# Side-chain recognition between a nanobody and an ArnR1-like protein

The target was an ArnR1-like winged helix-turn-helix domain-containing protein from the TACK group of archaea.

Target sequence: MTQKRSRLEIYLDVLRAIRKGVNKPTRIMYKTNLSWKPLQEILESMTSQEIIKKIEVNKRKKYVITEKGLNVLRYFEEMMELINIEH

Starting nanobody: QVQLQESGGGLVAAGGSLRLSCAASGNILTILATGWYRQAPGKERELVASIFVGDRTNYADSVKGRFTISRDNAKNTVYLAMASLKPEDTAVYYCAAVDLLLAVKNRRRGGPVAYWGQGTQVTVSS

Modelled complex:
């Protein structure tokens, strides 16, 4: 049996980790079970779309979720609740 | 920011088979679902088949058992395998992809939530 997360599921896993305060790239890798290059692509996409913000603290990169990022998660979670109720 | 390109249409005899492809490019990380729609001359566009994240599928009653939707994530391509084709299947077939970020953007504006391809013609001869 093959278990694969979709690209969307992986994207949302990263965003959820950041919402919970996991803000360092190496910690995000561990929490989301991603290698470096796929994670960098997701973080760059999220940053360019203002879903997260990159900040620098003591010359280290950290990521924080924005209000837009919170709205993306809220909307997705609301949609999934409705689908589950209807099913 | 998502481009969809359909291919695989053409002329085929009744009872024959075709496979349509929908290749996606651009900002595809947040696609929720991809579907095939068709529109025959003088008729409204109708949903034929859809595939969601997690590989759940849905089919119109008129194509159940004859059509199969599938996804190849490595190629960013969704397929519609069409078997036992009938003249009634003659239409322009369109690929559409529902995107989470587009939906969030347009939630309060009532705008589109999907990107569309340009369509591919399928003609089934009697």
């Amino acid at each position: 049996m093959t278990q694969k997360r979709s690209r969307l599921e992986i994207y949302l896993d990263v965003l959820r980790a950041i919402r919970k305060g996991v803000n360092k790239p190496t910690r995000i890798m561990y929490k989301t079970n991603l290698s470096w290059k796929p994670l960098q692509e997701i973080l760059e996409s999220m940053t360019s779309q203002e879903i997260i913000k990159k900040i620098e603290v003591n010359k280290r990169k950290k990521y924080v979720i924005t209000e837009k990022g919170l709205n993306v998660l809220r909307y997705f979670e609301e949609m999934m609740e409705l689908i589950n109720i209807e099913h | 920011q998502v481009q969809l390109q359909e291919s695989g249409g053409g002329l085929v005899a009744a009872g024959g088979s075709l496979r349509l492809s929908c290749a996606a490019s651009g900002n595809i990380l947040t696609i929720l679902a991809t579907g095939w729609y068709r529109q025959a001359p003088g008729k409204e566009r109708e949903l034929v088949a859809s595939i969601f994240v997690g590989d759940r599928t849905n089919y119109a009653d008129s194509v159940k058992g004859r059509f199969t939707i599938s996804r190849d994530n490595a190629k960013n391509t969704v397929y519609l395998a069409m078997a036992s084709l009938k003249p009634e299947d003659t239409a322009v077939y369109y690929c559409a992809a529902v995107d989470l970020l587009l939906a969030v953007k347009n939630r309060r504006r009532g705008g589109p939530v999907a990107y569309w391809g340009q369509g591919t013609q399928v003609t089934v001869s009697s």

The nanobody lay across two largely nonpolar helical surfaces. Its CDR1 residues L29, T30 and L32 covered target R7, L8, Y11, F76 and M79, while CDR3 residues L100, L101, A103, V104 and R107 gathered around target V72, Y75 and F76. Binder V53, in CDR2, touched target S6 and L8. Framework N76 hydrogen-bonded to target R7, and binder R107 formed a salt bridge with target E78.

All structures and binding changes here were computed, not measured. Numbering is sequential along each chain, rather than by an antibody scheme. Each candidate was compared with its parent, the best design up to that point.

## V53→Q + L101→Y

Binder V53 touched target S6 and L8, and L101 rested on target V72. The substitutions were expected to hurt, and no reliable binding mode emerged. A polar amide or a bulky ring may have fitted these aliphatic contacts poorly.

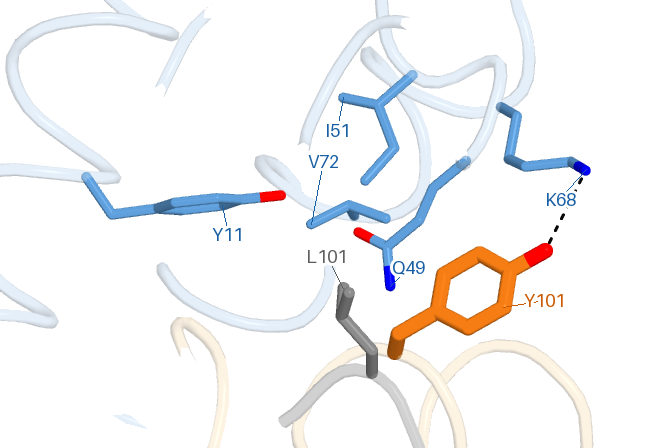
L101→Y near target Q49, I51 and V72, with the old side chain gray, the new one orange and target residues blue. Dashes in these pictures mark polar contacts in a single prediction; some don't hold up in repeat predictions, and the text doesn't count them.

## L29→I + L101→I

Binder L29 lay against target R7 and Y11, and L101 against V72. The prediction was about level, so the parent stayed. I29 kept only target Y11, while I101 shifted to Q49 and I51. Binder V104 gained target N71, and L32 lost L8 and F76, suggesting an even exchange of packing.

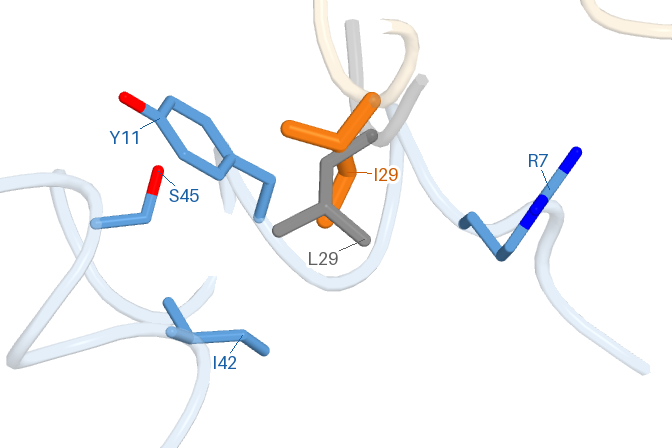
L29→I beside target R7, Y11 and I42.

## I31→V + L101→F

In CDR1, I31 only grazed target L8; binder L101 contacted V72. This candidate came out behind in the prediction, with its placement uncertain. A second setback involving a ring at 101 hinted at limited room, although V31 could have contributed.

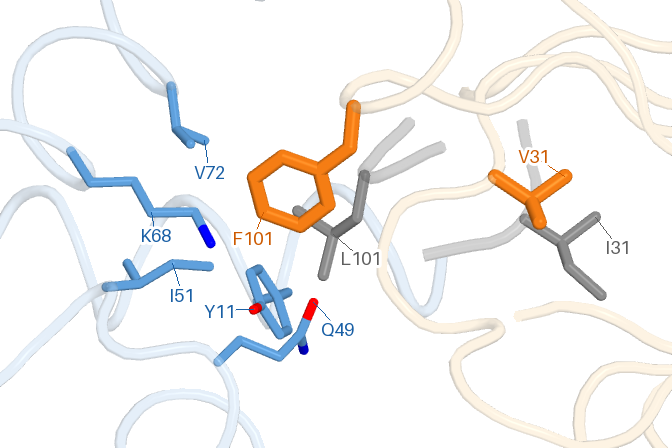
L101→F, from the pair with I31→V, near target Q49, I51 and V72.

## L100→P + L101→I

Binder L100 spanned target V72, Y75 and F76, with L101 also on V72. Replacing both was expected to reduce affinity, and the model could not place the nanobody securely. Since I101 had been tolerated earlier, proline was the likelier cause: it shortens the side chain's reach and constrains the backbone.

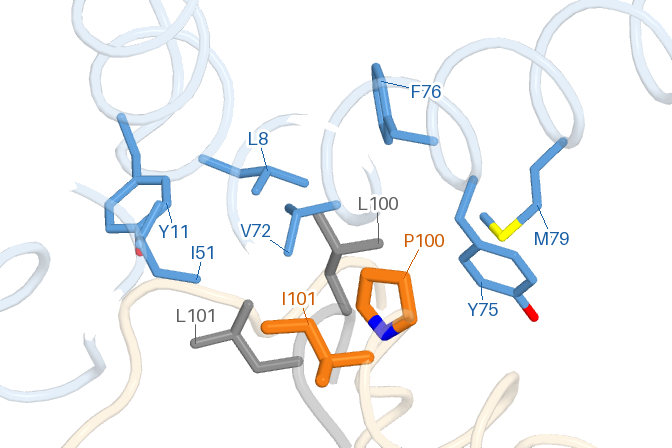
L100→P + L101→I, laid onto the parent's pose, near target V72, Y75 and F76.

## R56→H + V104→Y

R56, in CDR2, had no lasting target contact, whereas binder V104 touched V72 and Y75. The candidate came out far ahead in the prediction and became the parent. Y104 covered target N71, V72 and Y75, while H56 merely brushed H87. Binder V53 gained target E9 and M80, and the A103 backbone hydrogen-bonded to target Y75, though L32 lost L8 and F76. The ring's broader face plausibly helped, but neither substitution was tested alone.

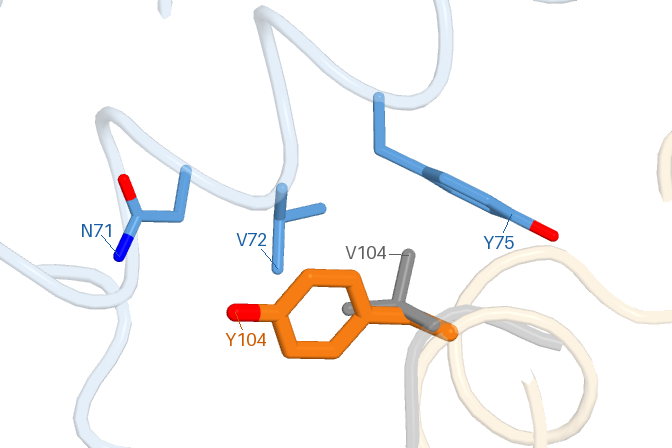
V104→Y against target N71, V72 and Y75.

## N27→Q + Y104→R

N27, in CDR1, made no steady contact; binder Y104 covered target N71, V72 and Y75. The pair was expected to hurt greatly and gave no dependable pose. A flexible, charged arginine probably substituted poorly for the flat ring.

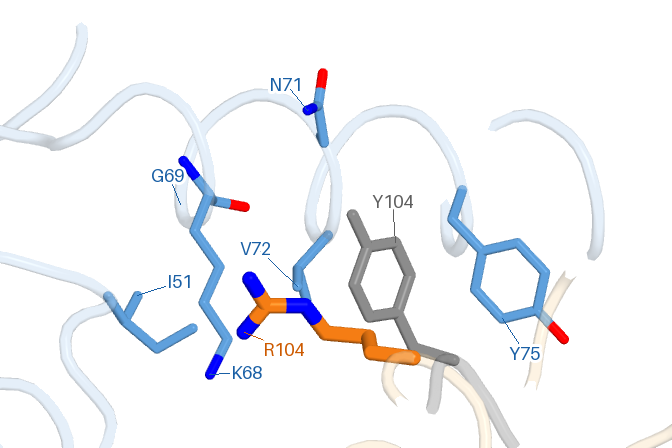
Y104→R, laid onto the parent's pose, near target N71, V72 and Y75.

## I28→V + L100→V

Binder I28, in CDR1, packed against target R7, and L100 against V72, Y75 and F76. Shortening both was expected to reduce affinity sharply. V28 scarcely reached target R7, and V100 lost V72. Fresh contacts elsewhere, including binder T30 with target F76, apparently could not compensate for the lost reach.

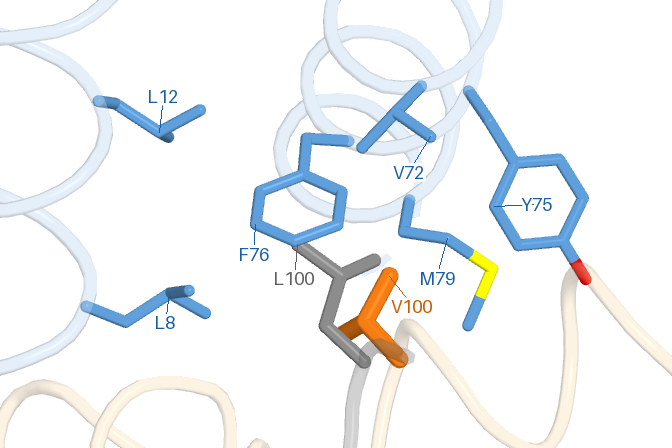
L100→V near target V72, Y75 and F76.

## L101→P + Y104→F

In this parent, binder L101 touched target Q49 and V72, beside Y104 on N71, V72 and Y75. The candidate fell far behind in the prediction and lacked a credible pose. Phenylalanine preserved the ring, so proline distorting CDR3 seemed the likelier explanation.

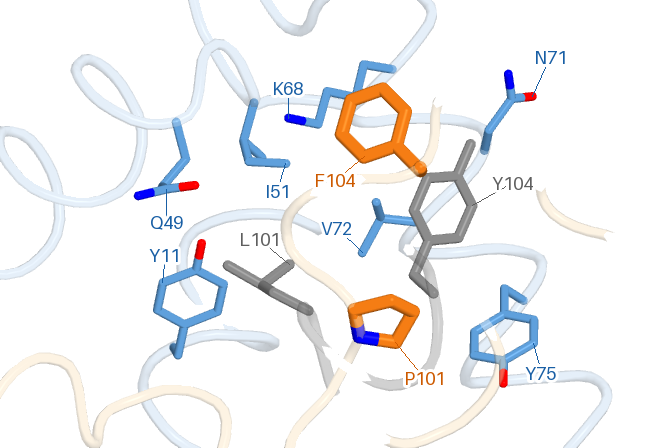
L101→P + Y104→F, laid onto the parent's pose, near target Q49, V72 and Y75.

## F52→I + V113→I

F52, in CDR2, leaned on target I83, while V113, in CDR3, had no stable contact. These substitutions were expected to help, and both were carried forward. I52 only skimmed target I83 and I113 still found no partner, so the contacts did not explain the gain.

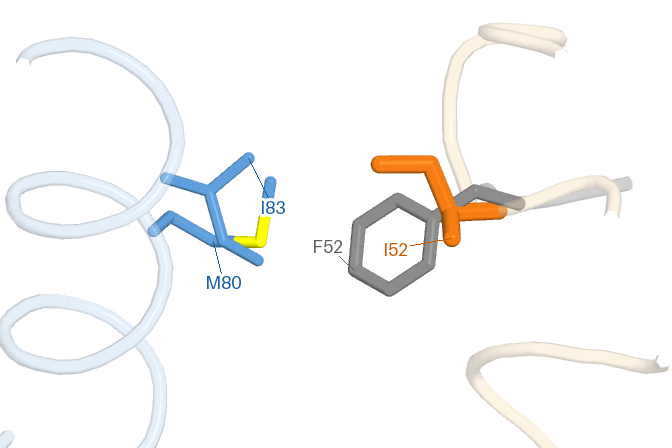
F52→I near target M80 and I83.

## L100→T + Y104→Q

Binder L100 and Y104 together covered target N71, V72, Y75 and F76. A large reduction in affinity was expected, and no convincing complex formed in the model. Smaller, polar side chains probably left this hydrophobic patch poorly covered.

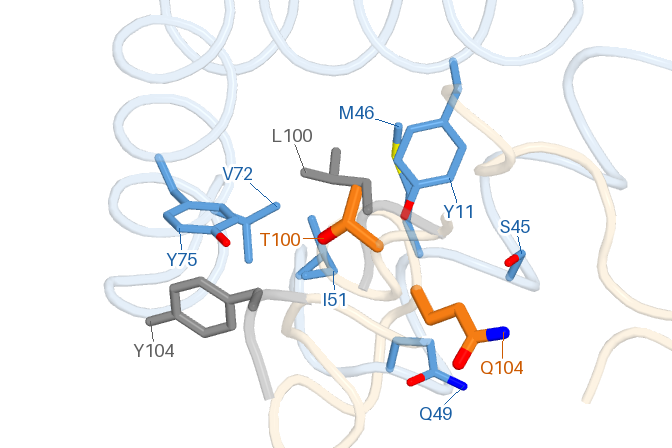
L100→T + Y104→Q, laid onto the parent's pose, near target V72 and Y75.

## Y104→F + R107→H

Binder Y104 sat on target N71, V72 and Y75, and R107 also touched Y75. Predicted affinity was essentially unchanged, and the parent was retained. F104 and H107 kept those contacts, suggesting that neither the hydroxyl at 104 nor arginine at 107 was essential.

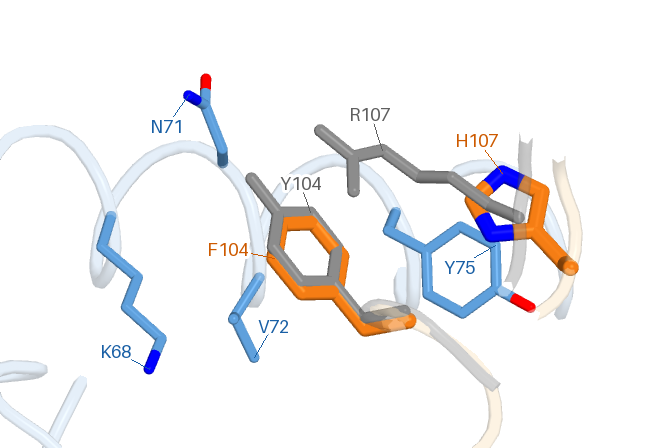
Y104→F + R107→H beside target N71, V72 and Y75.

## L102→I + G111→N

Neither CDR3 residue had a steady target partner. The candidate came out ahead in the prediction and replaced the parent. The new side chains also stayed clear, but binder L32 gained target L8, F76 and M79, while framework N73 lost a backbone-mediated hydrogen bond with target R7. An indirect effect through loop shape was possible.

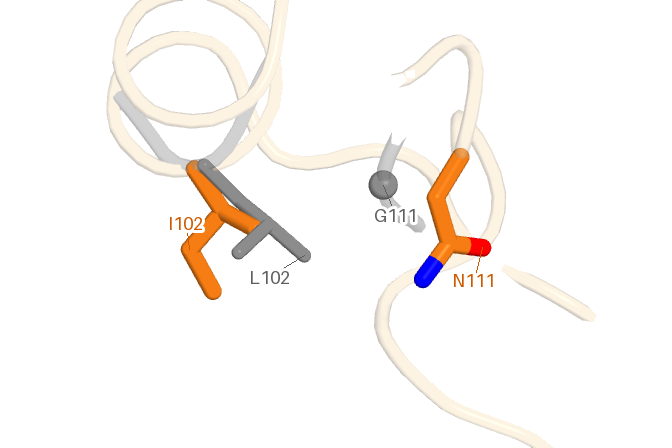
L102→I + G111→N, with no target residue close enough to be drawn.

## L29→W + G54→T

Binder L29 now touched target I42 and made a backbone-to-backbone hydrogen bond with L8; G54, in CDR2, grazed target E9. The pair was expected neither to help nor to hurt and was not kept. W29 preserved the bond and spread over target R7, I10, Y11, P38, E41 and I42, while T54 brushed M80. The wider footprint brought no evident benefit.

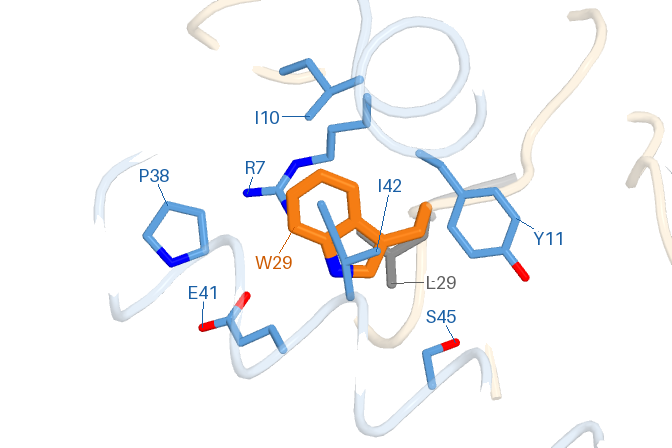
W29, from L29→W, among target R7, I10, Y11, P38, E41 and I42.

## T30→F + R107→I

Binder T30 nestled against target L8 and Y11, and R107 against Y75. These substitutions were expected to hurt severely, leaving the pose unresolved. Phenylalanine may have crowded the threonine's site, though isoleucine at 107 could also have been responsible.

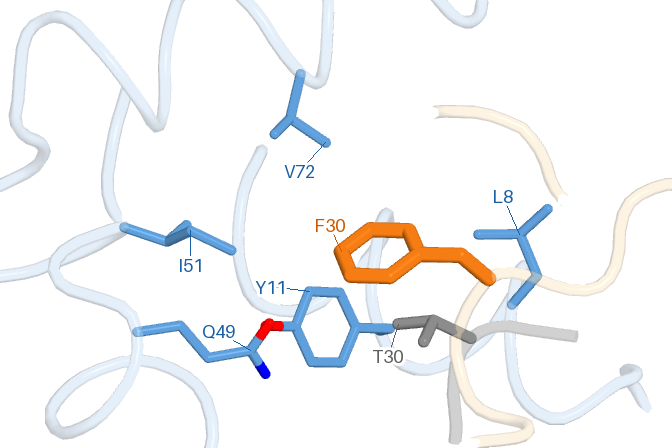
T30→F near target L8, Y11 and V72.

## L29→I + V53→N

Binder L29 contacted target L8 and I42, while V53 packed among L8, E9, F76 and M80. The prediction put this candidate behind. I29 kept the backbone bond and traded target I42 for Y11; N53 lost L8 and E9. With I29 tolerated previously, a polar amide in mostly nonpolar surroundings was the stronger suspect.

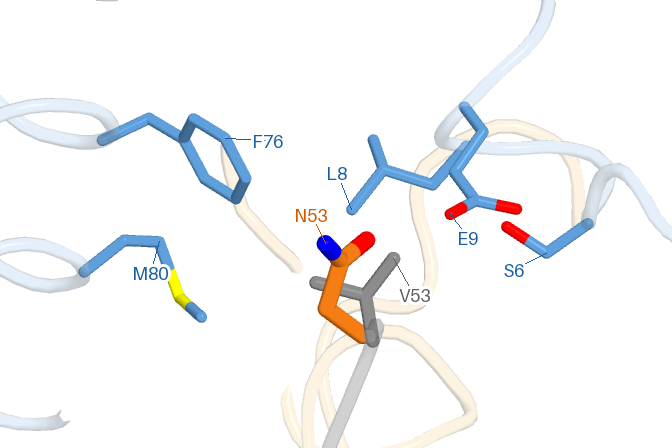
V53→N near target L8, E9, F76 and M80.

## L29→V + Y104→K

Binder L29 met target L8 and I42, and Y104 lay over N71, V72 and Y75. The pair was expected to reduce affinity substantially, and no trustworthy pose was found. Position 29 had accepted varied hydrophobic shapes, which pointed toward lysine displacing the ring as the main cost.

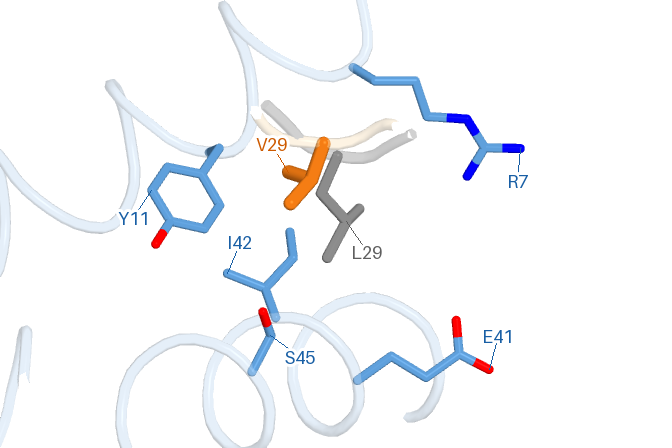
L29→V, laid onto the parent's pose, near target R7, Y11 and I42.

## G54→A + Y104→N

Binder G54 lightly touched target E9, while Y104 covered N71, V72 and Y75. This candidate came out far behind in the prediction, without a settled orientation. Position 54 had accommodated threonine, so the short, polar N104 was the more probable liability.

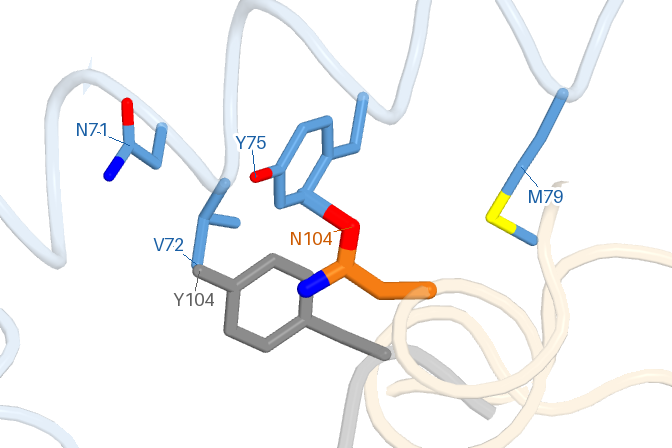
Y104→N near target N71, V72 and Y75.

## I52→V + Y104→R

Binder I52 skimmed target M80 and I83, and Y104 again rested on N71, V72 and Y75. The substitutions were expected to hurt markedly. V52 packed against target I83, but R104 retained only Y75, and binder L101 lost target Q49. Despite added contacts with target R7, the thinner CDR3 packing probably dominated.

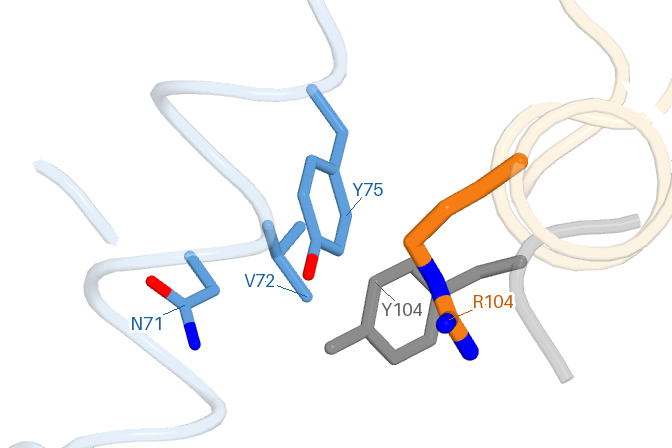
Y104→R beside target N71, V72 and Y75.

## The resulting design

The best design carried F52→I + R56→H + L102→I + V104→Y + G111→N + V113→I. It came out far ahead of the start in the prediction, with a confidently modelled interface.

Final sequence: QVQLQESGGGLVAAGGSLRLSCAASGNILTILATGWYRQAPGKERELVASIIVGDHTNYADSVKGRFTISRDNAKNTVYLAMASLKPEDTAVYYCAAVDLLIAYKNRRRGNPIAYWGQGTQVTVSS

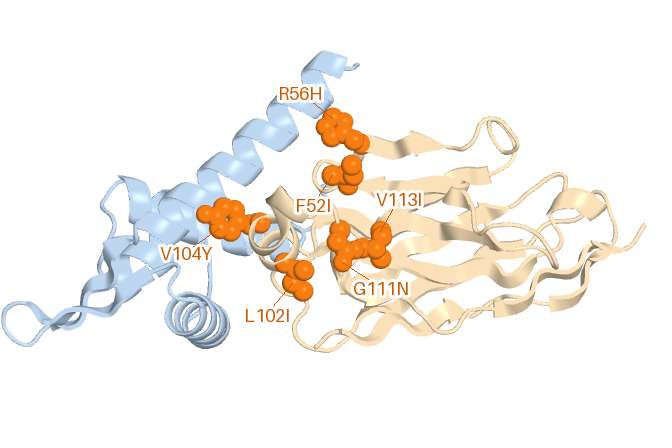
The whole final complex, with the target pale blue, the binder pale orange and side chains that differ from the start as orange spheres.

## What the predictions favor

The predictions favored hydrophobic coverage of target V72, Y75 and F76, supplied by leucine at binder 100, an aliphatic residue at 101 and an aromatic ring, tyrosine or phenylalanine, at 104. Arginine or histidine at 107 could flank target Y75. Around target L8, the favored arrangement kept a compact T30, with L32 and V53 reaching across to target F76. Binder I28 and framework N76 engaged target R7, while position 29 made a backbone hydrogen bond and accepted leucine, isoleucine or tryptophan.

Because substitutions came in pairs, individual effects remain inferences. The patterns argued against charged or amide side chains at binder 104, shorter residues at 100, proline at 100 or 101, rings at 30 or 101, and amides at 53. Extra contacts alone did not ensure better predicted affinity, and positions with no direct contact were also worth varying.